# Substitutions in a nanobody against the SurA PpiC domain

The target is the PpiC domain of the chaperone SurA from Ralstonia nicotianae.

Target sequence: VAQTQVRHILIKTGPTMSADDARRQLAGLRDRIVHGYDFGDAARRYSQDTSASAGGELGWVSPGQLVPEFEQAMGLLKPGEVSQPVQSQFGLHLIQVEG

Starting nanobody sequence, numbered sequentially: QVQLQESGGGLVQAGGSLRLTCALSERISRIITLGWFRQPPGKEREFVASLFVSDGSTHYTDSVKGRFTISRDNAENTLYLQMNSLKTEDTAVYYCAAIRNRPGRSDVVYDYWGQGTQVTVSS

The two are predicted to dock like this:
């Protein structure tokens, strides 16, 4: 069973942050990242997941270890690729497979 | 440290029902997300259902929608999976799992797992 090295950026949705607004913010952030903004720095600054201080790193994860929406999107990414905004029950994510 | 213990597995004929129980060592209020996963013979572990503790919302994999129900009992610190209209394809080891609010741990990673309980659905 292969493990995947992955990092992500989360913007939480709730009463003060709609899914549409979170998606727009992450789409803009993704555009900056694909044009040279460091993903780790973006995660430290903007991510609301506790992994933010580690540049969004989740480390090596095994199949069946993640929330399903995240795992499904992660499985479609090529190494190095940054996802479009992906919705989970927590909010919106950018996901990057590193290896 | 959250400890999880499943029970209620067994052998059942197709079309039957079974209820799995997961006992937790900590109050459910300290948990972000509760989930059930299963590992069919010879396959990787897969998501079955989840329950978000703060608002009670639930999510199911497509193959179990309408047949399985995840629920909880906060007073007994217990998670349930009611499985109806069972099919042979539901045969697997079933695991309960949790995401706990902890510094340095992600909201998307299930870090706490039970030992599993076998469910076998015959012909």
């Amino acid at each position: 069973v292969a493990q995947t090295q992955v990092r992500h950026i989360l913007i939480k949705t709730g009463p003060t942050m709609s899914a549409d607004d979170a998606r727009r913010q992450l789409a803009g952030l993704r555009d900056r990242i694909v044009h040279g903004y460091d993903f780790g720095d973006a995660a430290r600054r903007y991510s609301q997941d506790t992994s933010a201080s580690a540049g969004g790193e989740l480390g090596w994860v095994s199949p069946g270890q993640l929330v399903p929406e995240f795992e499904q999107a992660m499985g479609l990414l090529k190494p190095g690729e940054v996802s479009q905004p992906v919705q989970s029950q927590f909010g919106l994510h950018l996901i990057q497979v590193e290896g | 440290q959250v400890q999880l213990q499943e029970s209620g597995g067994g052998l059942v004929q197709a079309g039957g029902s079974l209820r799995l129980t997961c006992a937790l060592s900590e109050r459910i209020s300290r948990i972000i997300t509760l989930g059930w996963f299963r590992q069919p013979p010879g396959k990787e572990r897969e998501f079955v259902a989840s329950l978000f503790v703060s608002d009670g919302s639930t999510h199911y994999t497509d193959s179990v929608k309408g047949r399985f129900t995840i629920s909880r009992d906060n007073a007994e610190n217990t998670l349930y999976l009611q499985m109806n209209s069972l099919k042979t394809e539901d045969t697997a080891v079933y695991y309960c799992a949790a995401i706990r609010n902890r510094p340095g741990r992600s909201d998307v990673v299930y870090d706490y797992w039970g030992q599993g309980t076998q469910v076998t659905v015959s012909s």

All structures and binding effects described here are computed, not measured.

## Design 1: T33L

The predicted interaction made by the T33L variant gains strength over the starting design. In CDR1 of the binder, Thr33 only grazes target Gln89 and Phe90, whereas Leu33 packs against both. The longer, nonpolar side chain probably covers this target loop more fully. T33L is carried forward, and this design becomes the running best.

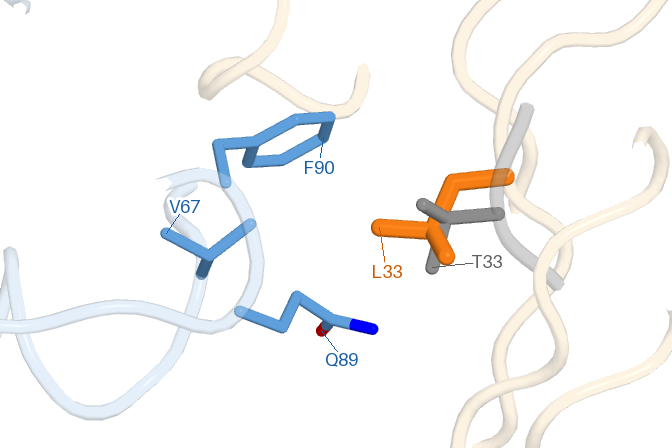
T33L is shown with the old side chain in gray, the new one in orange, and target Val67, Gln89 and Phe90 in blue. These views use one predicted model apiece and draw its polar contacts as dashes; the text goes by what most predictions agree on, which may be fewer bonds.

## Design 2: D107I

As a variant of the running best, D107I is predicted to be a much stronger binder. Asp107, in CDR3, forms a salt bridge with target Lys12, but also lies near the like charge of target Asp49. Ile107 gives up the salt bridge, retains the backbone hydrogen bond to Asp49 and the packing against target Phe90, and adds contact with target Leu10. Relief of repulsion and better nonpolar packing apparently outweigh the lost ion pair. D107I is kept.

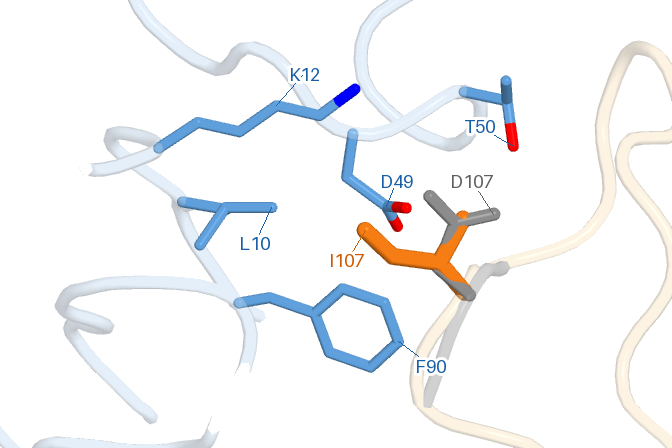
D107I is shown with target Leu10, Lys12, Asp49, Thr50 and Phe90.

## Design 3: S50T

Introducing S50T into the binder sharply lowers its predicted affinity. Ser50, in CDR2, hydrogen-bonds to target Gln89, while threonine here makes no lasting contact. The hydrogen bond from binder Arg45 to the backbone of target Gly64 also disappears. The added methyl group may misdirect the hydroxyl and disturb how the binder sits. Ser50 stays.

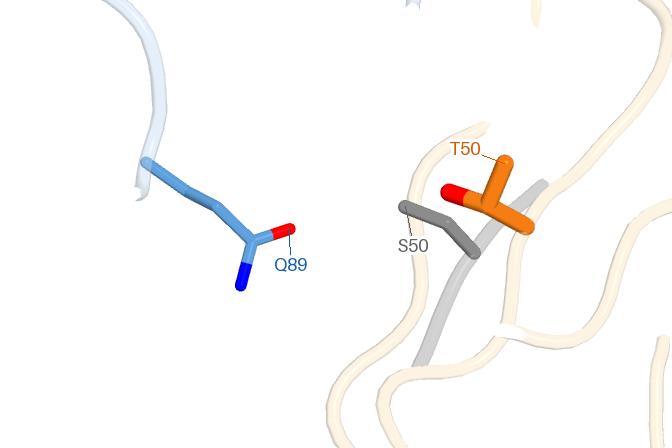
S50T is shown with target Gln89.

## Design 4: S57G

Predicted affinity for the S57G variant stays about the same. Ser57, in CDR2, has only marginal contact with target Gln89, and glycine has no persistent contact. The serine side chain seems to contribute little, and the running best is unchanged.

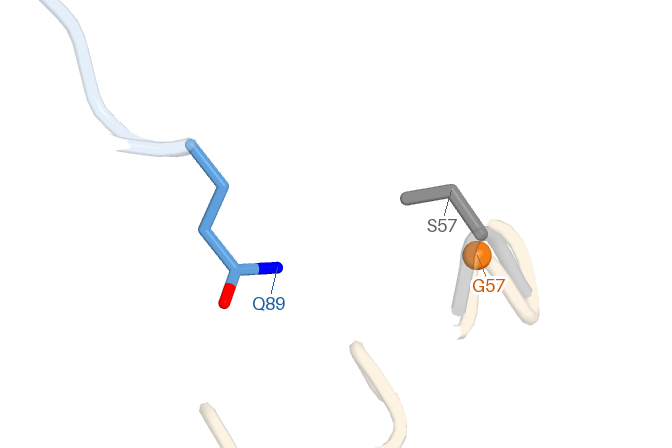
S57G is shown with target Gln89.

## Design 5: V108D

In the modelled complex, V108D is a strongly affinity-reducing change. Val108, in CDR3, nestles against target His8, Val67 and Phe70, and its backbone hydrogen-bonds to that of Val67. The aspartate variant cannot be placed reliably on the target, so its contacts are unknown. A likely explanation is the cost of stripping water from a carboxylate to bury it in a largely nonpolar site. Val108 is retained.

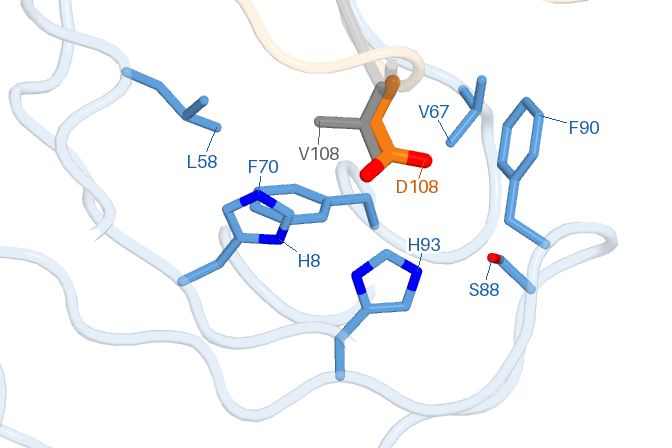
V108D is shown with target residues including His8, Val67 and Phe70.

## Design 6: F52L

The computed interaction made by the F52L variant gains strength over the running best. Phe52, in CDR2, rests against target Phe90, whereas the smaller leucine only brushes target Gln89 and Phe90. Meanwhile, binder His59 gains a hydrogen bond and packing with Gln89. Removing the ring may let neighboring residues settle more favorably, even though position 52 itself makes less contact. F52L is carried forward.

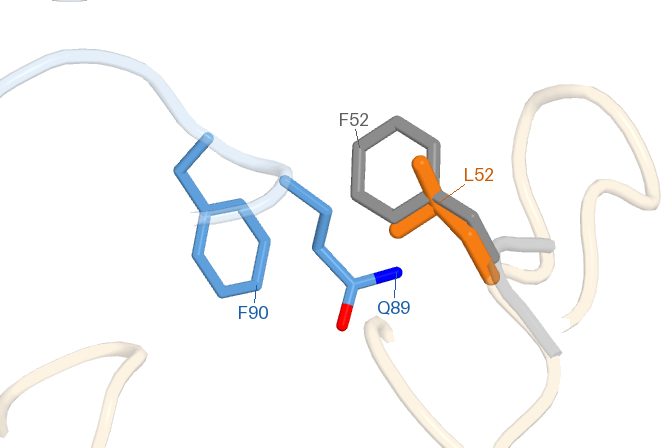
F52L is shown with target Gln89 and Phe90.

## Design 7: S106G

As a variant of the running best, S106G is expected to be about as effective a binder. Ser106, in CDR3, hydrogen-bonds to target Asp49 and packs against target Leu58. Glycine only skims these residues and target Thr50 and Ser51.

Elsewhere, binder Arg105 gains a hydrogen bond to the backbone of target Leu58, binder Val109 meets target Val61, and the backbone of binder Tyr110 gains a bond to target Gln65. Binder Arg45 and His59 lose their respective contacts with target Gly64 and Gln89. The gains and losses appear to cancel, and Ser106 stays.

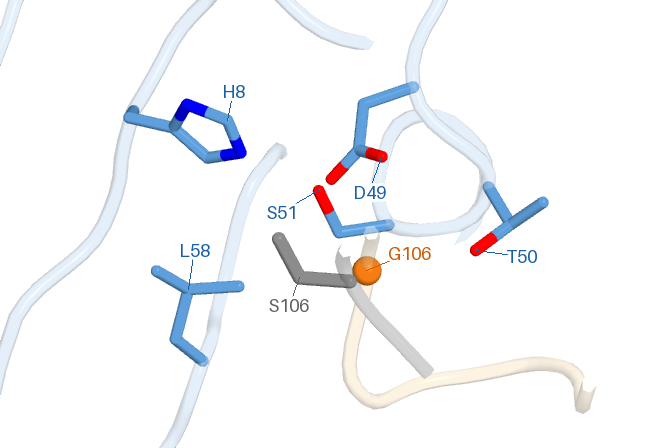
S106G is shown with target His8, Asp49, Thr50, Ser51 and Leu58.

## Design 8: I107G

Introducing I107G into the binder greatly lowers its predicted affinity. Glycine preserves the backbone hydrogen bond to target Asp49 but has no side chain to lay against target Phe90. Binder His59 also loses its contacts with target Gln89. Since glycine is uncharged too, the result suggests that isoleucine does more than remove a repulsion: it fills space and may steady the loop. Ile107 remains.

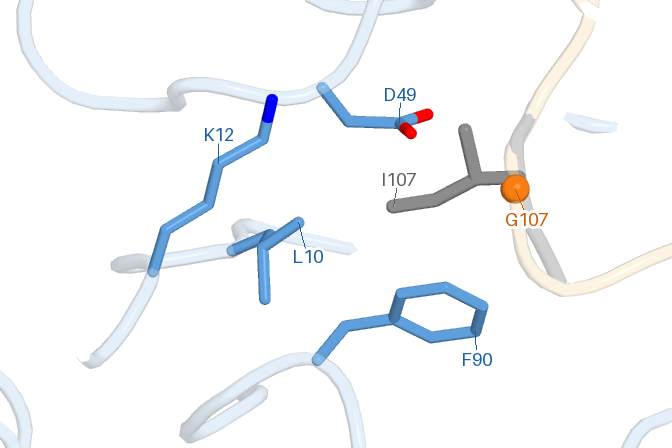
I107G is shown with target Leu10, Lys12, Asp49 and Phe90.

## Design 9: G104Y

Predicted affinity for the G104Y variant goes down. Gly104, in CDR3, lightly touches target Thr50, and the much larger tyrosine achieves only glancing contact with target Thr50 and Ser53. Binder His59 loses its hydrogen bond and packing with target Gln89. The ring finds little to pack against, and the loop may prefer the backbone freedom of glycine. The substitution is dropped.

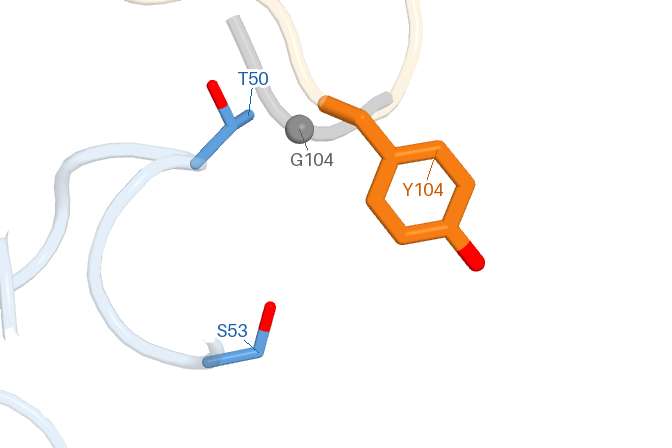
G104Y is shown with target Thr50 and Ser53.

## Design 10: S106F

For the binder in complex with the target, S106F is predicted to reduce affinity severely. Phenylalanine keeps the packing against target Leu58 and extends it to target Thr50 and Ser51, but loses the hydrogen bond to target Asp49. Glycine loses that bond without a net penalty, so the likelier problem is fitting a bulky ring at this point in the loop. Ser106 is retained.

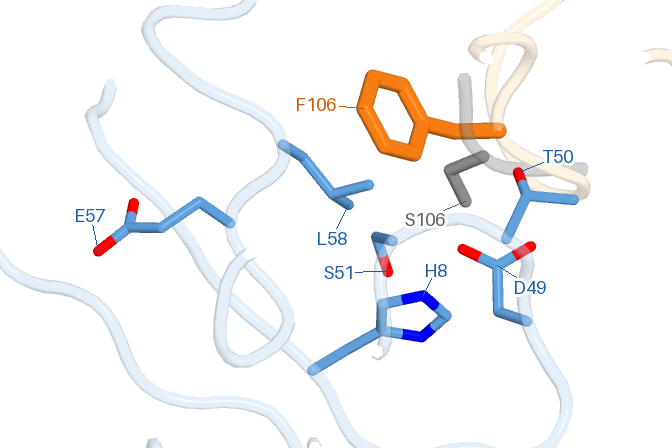
S106F is shown with target residues including Asp49, Thr50, Ser51 and Leu58.

## Design 11: L52S and S106F

The modelled interaction made by the variant with L52S and S106F loses much strength against the running best. Binder Ser52 keeps a faint contact with target Gln89 but no longer reaches target Phe90. Binder Phe106 lies against target Leu58 and lacks serine's bond to target Asp49. S106F alone causes a large predicted loss and could account for this one, leaving the effect of L52S uncertain. Neither is kept.

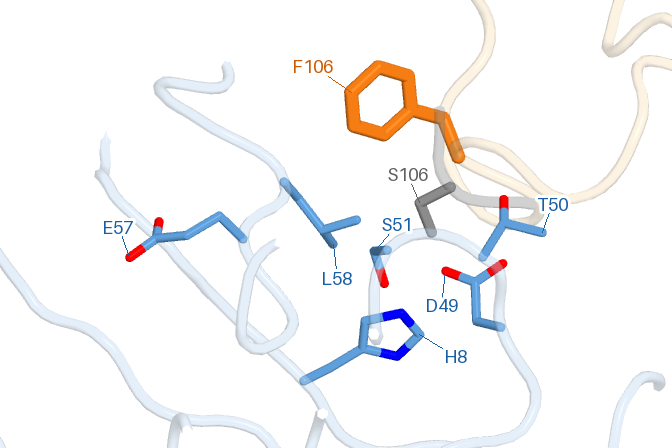
S106F, from the paired substitutions, is shown with target residues including Asp49 and Leu58.

## Design 12: R100A and N101D

As a variant of the running best, the design with R100A and N101D is a stronger predicted binder. Neither CDR3 position contacts the target consistently, before or after, and binder His59 loses its contacts with target Gln89. The contacts therefore do not explain the gain. A change in loop shape or net charge is possible, but neither substitution can be credited separately. Both are carried forward.

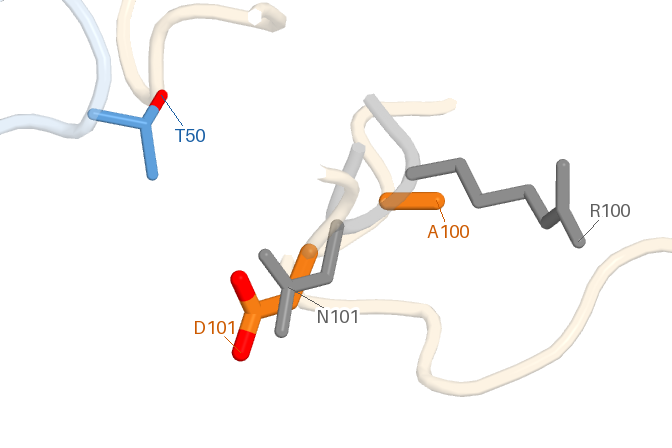
R100A and N101D are shown with target Thr50.

## Design 13: L52I and I107T

Introducing L52I and I107T into the binder lowers its computed affinity by a wide margin. Binder Ile52 packs against target Gln89, where leucine only grazes Gln89 and Phe90. Binder Thr107 retains the backbone bond to target Asp49 and the contact with target Phe90, and adds another hydrogen bond to Asp49.

The added contacts do not account for a loss. A smaller, more polar residue at 107 may be unfavorable, consistent with the aspartate and glycine results, but this design does not separate the substitutions. Both are discarded.

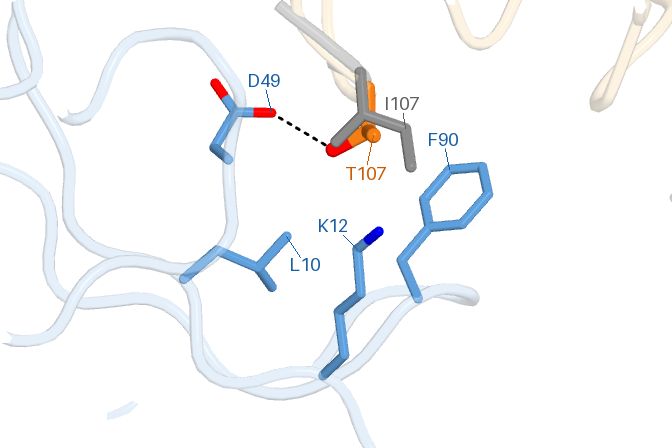
I107T is shown with target Leu10, Lys12, Asp49 and Phe90.

## Design 14: Y110L

Predicted affinity for the Y110L variant goes down steeply. Tyr110, in CDR3, lies across target Leu66 and Val67, with a main-chain hydrogen bond to target Gln65. Leucine keeps that bond and the Leu66 contact but no longer packs against Val67.

Binder Ser50 gains a bond to target Gln89, and binder Leu52 and Ile99 settle against target Phe90. However, binder Leu33 loses its packing with Gln89, and binder Arg45 its bond to target Gly64. The broad aromatic ring may both cover the target loop and help orient the binder. Tyr110 stays.

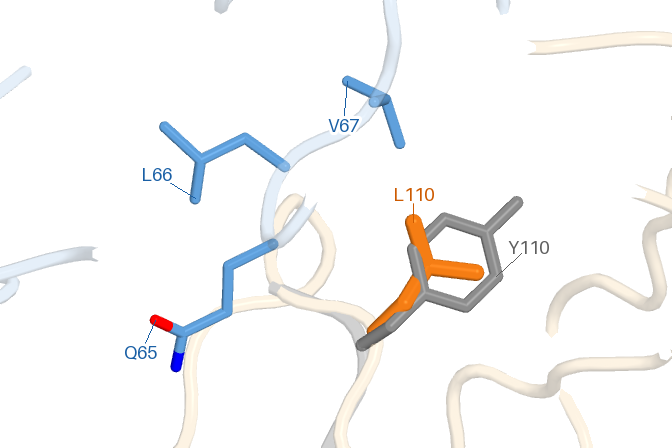
Y110L is shown with target Gln65, Leu66 and Val67.

## Design 15: R30S

In the modelled complex, R30S is a roughly affinity-neutral change. Neither arginine nor serine at this CDR1 position makes sustained contact with the target, which probably explains the tolerance. The running best is unchanged.

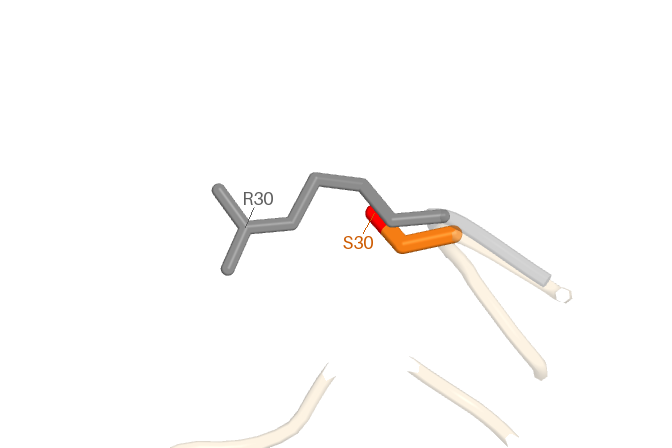
R30S is shown, with no target residue near enough to be drawn.

## Design 16: D111A

The predicted interaction made by the D111A variant keeps about the strength of the running best. Although it follows Tyr110 in CDR3, Asp111 has no stable contact with the target, and neither does alanine. Its charge appears dispensable for binding. The substitution is not carried forward.

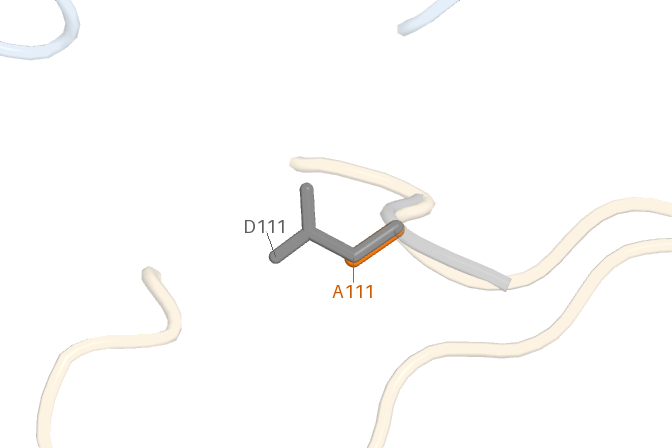
D111A is shown, with no target residue near enough to be drawn.

## The design with T33L, F52L, R100A, N101D and D107I

Design 12 is the best overall. It is predicted to bind far more strongly than the starting nanobody, and its interface is modelled with confidence.

Final sequence: QVQLQESGGGLVQAGGSLRLTCALSERISRIILLGWFRQPPGKEREFVASLLVSDGSTHYTDSVKGRFTISRDNAENTLYLQMNSLKTEDTAVYYCAAIADRPGRSIVVYDYWGQGTQVTVSS

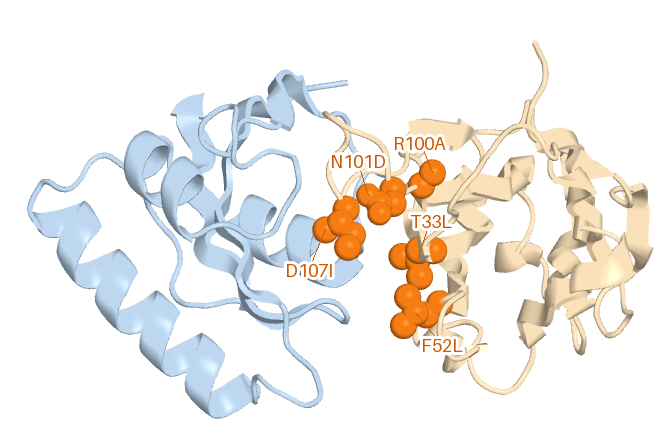
The final complex is shown with the target in pale blue, the binder in pale orange, and the side chains that differ from the start as orange spheres.

## What the target wants from a binder

The predictions favor an interface carried by binder residues 105 to 110 of CDR3. Here Ile107 packs against target Phe90, Val108 against target His8, Val67 and Phe70, and Tyr110 against target Leu66 and Val67. The preferred side chains are sizeable and nonpolar at 107, nonpolar at 108 and, apparently, aromatic at 110. Binder Val109, which is never varied, meets target Leu58, Gln65 and Leu66, while the segment's backbone hydrogen-bonds to target Asp49, Thr50, Gln65 and Val67. Small residues suit the approach to this nonpolar stretch: glycine at 104, and serine or glycine at 106.

Beside target Gln89 and Phe90, the predictions favor leucine at binder positions 33 and 52, and serine over threonine at 50. Binder Ala100 and Asp101 are favored as a pair, for reasons the contacts leave open. The untested framework residues Phe37, Glu44, Arg45 and Phe47 extend the interface over target Pro63, Gly64 and Pro68.

The predictions argue against bulky rings at binder positions 104 and 106, aspartate at 107 or 108, removal of the side chain at 107, and leucine in place of Tyr110. At the center of this interface, they favor well-fitted nonpolar side chains, even at the price of a salt bridge.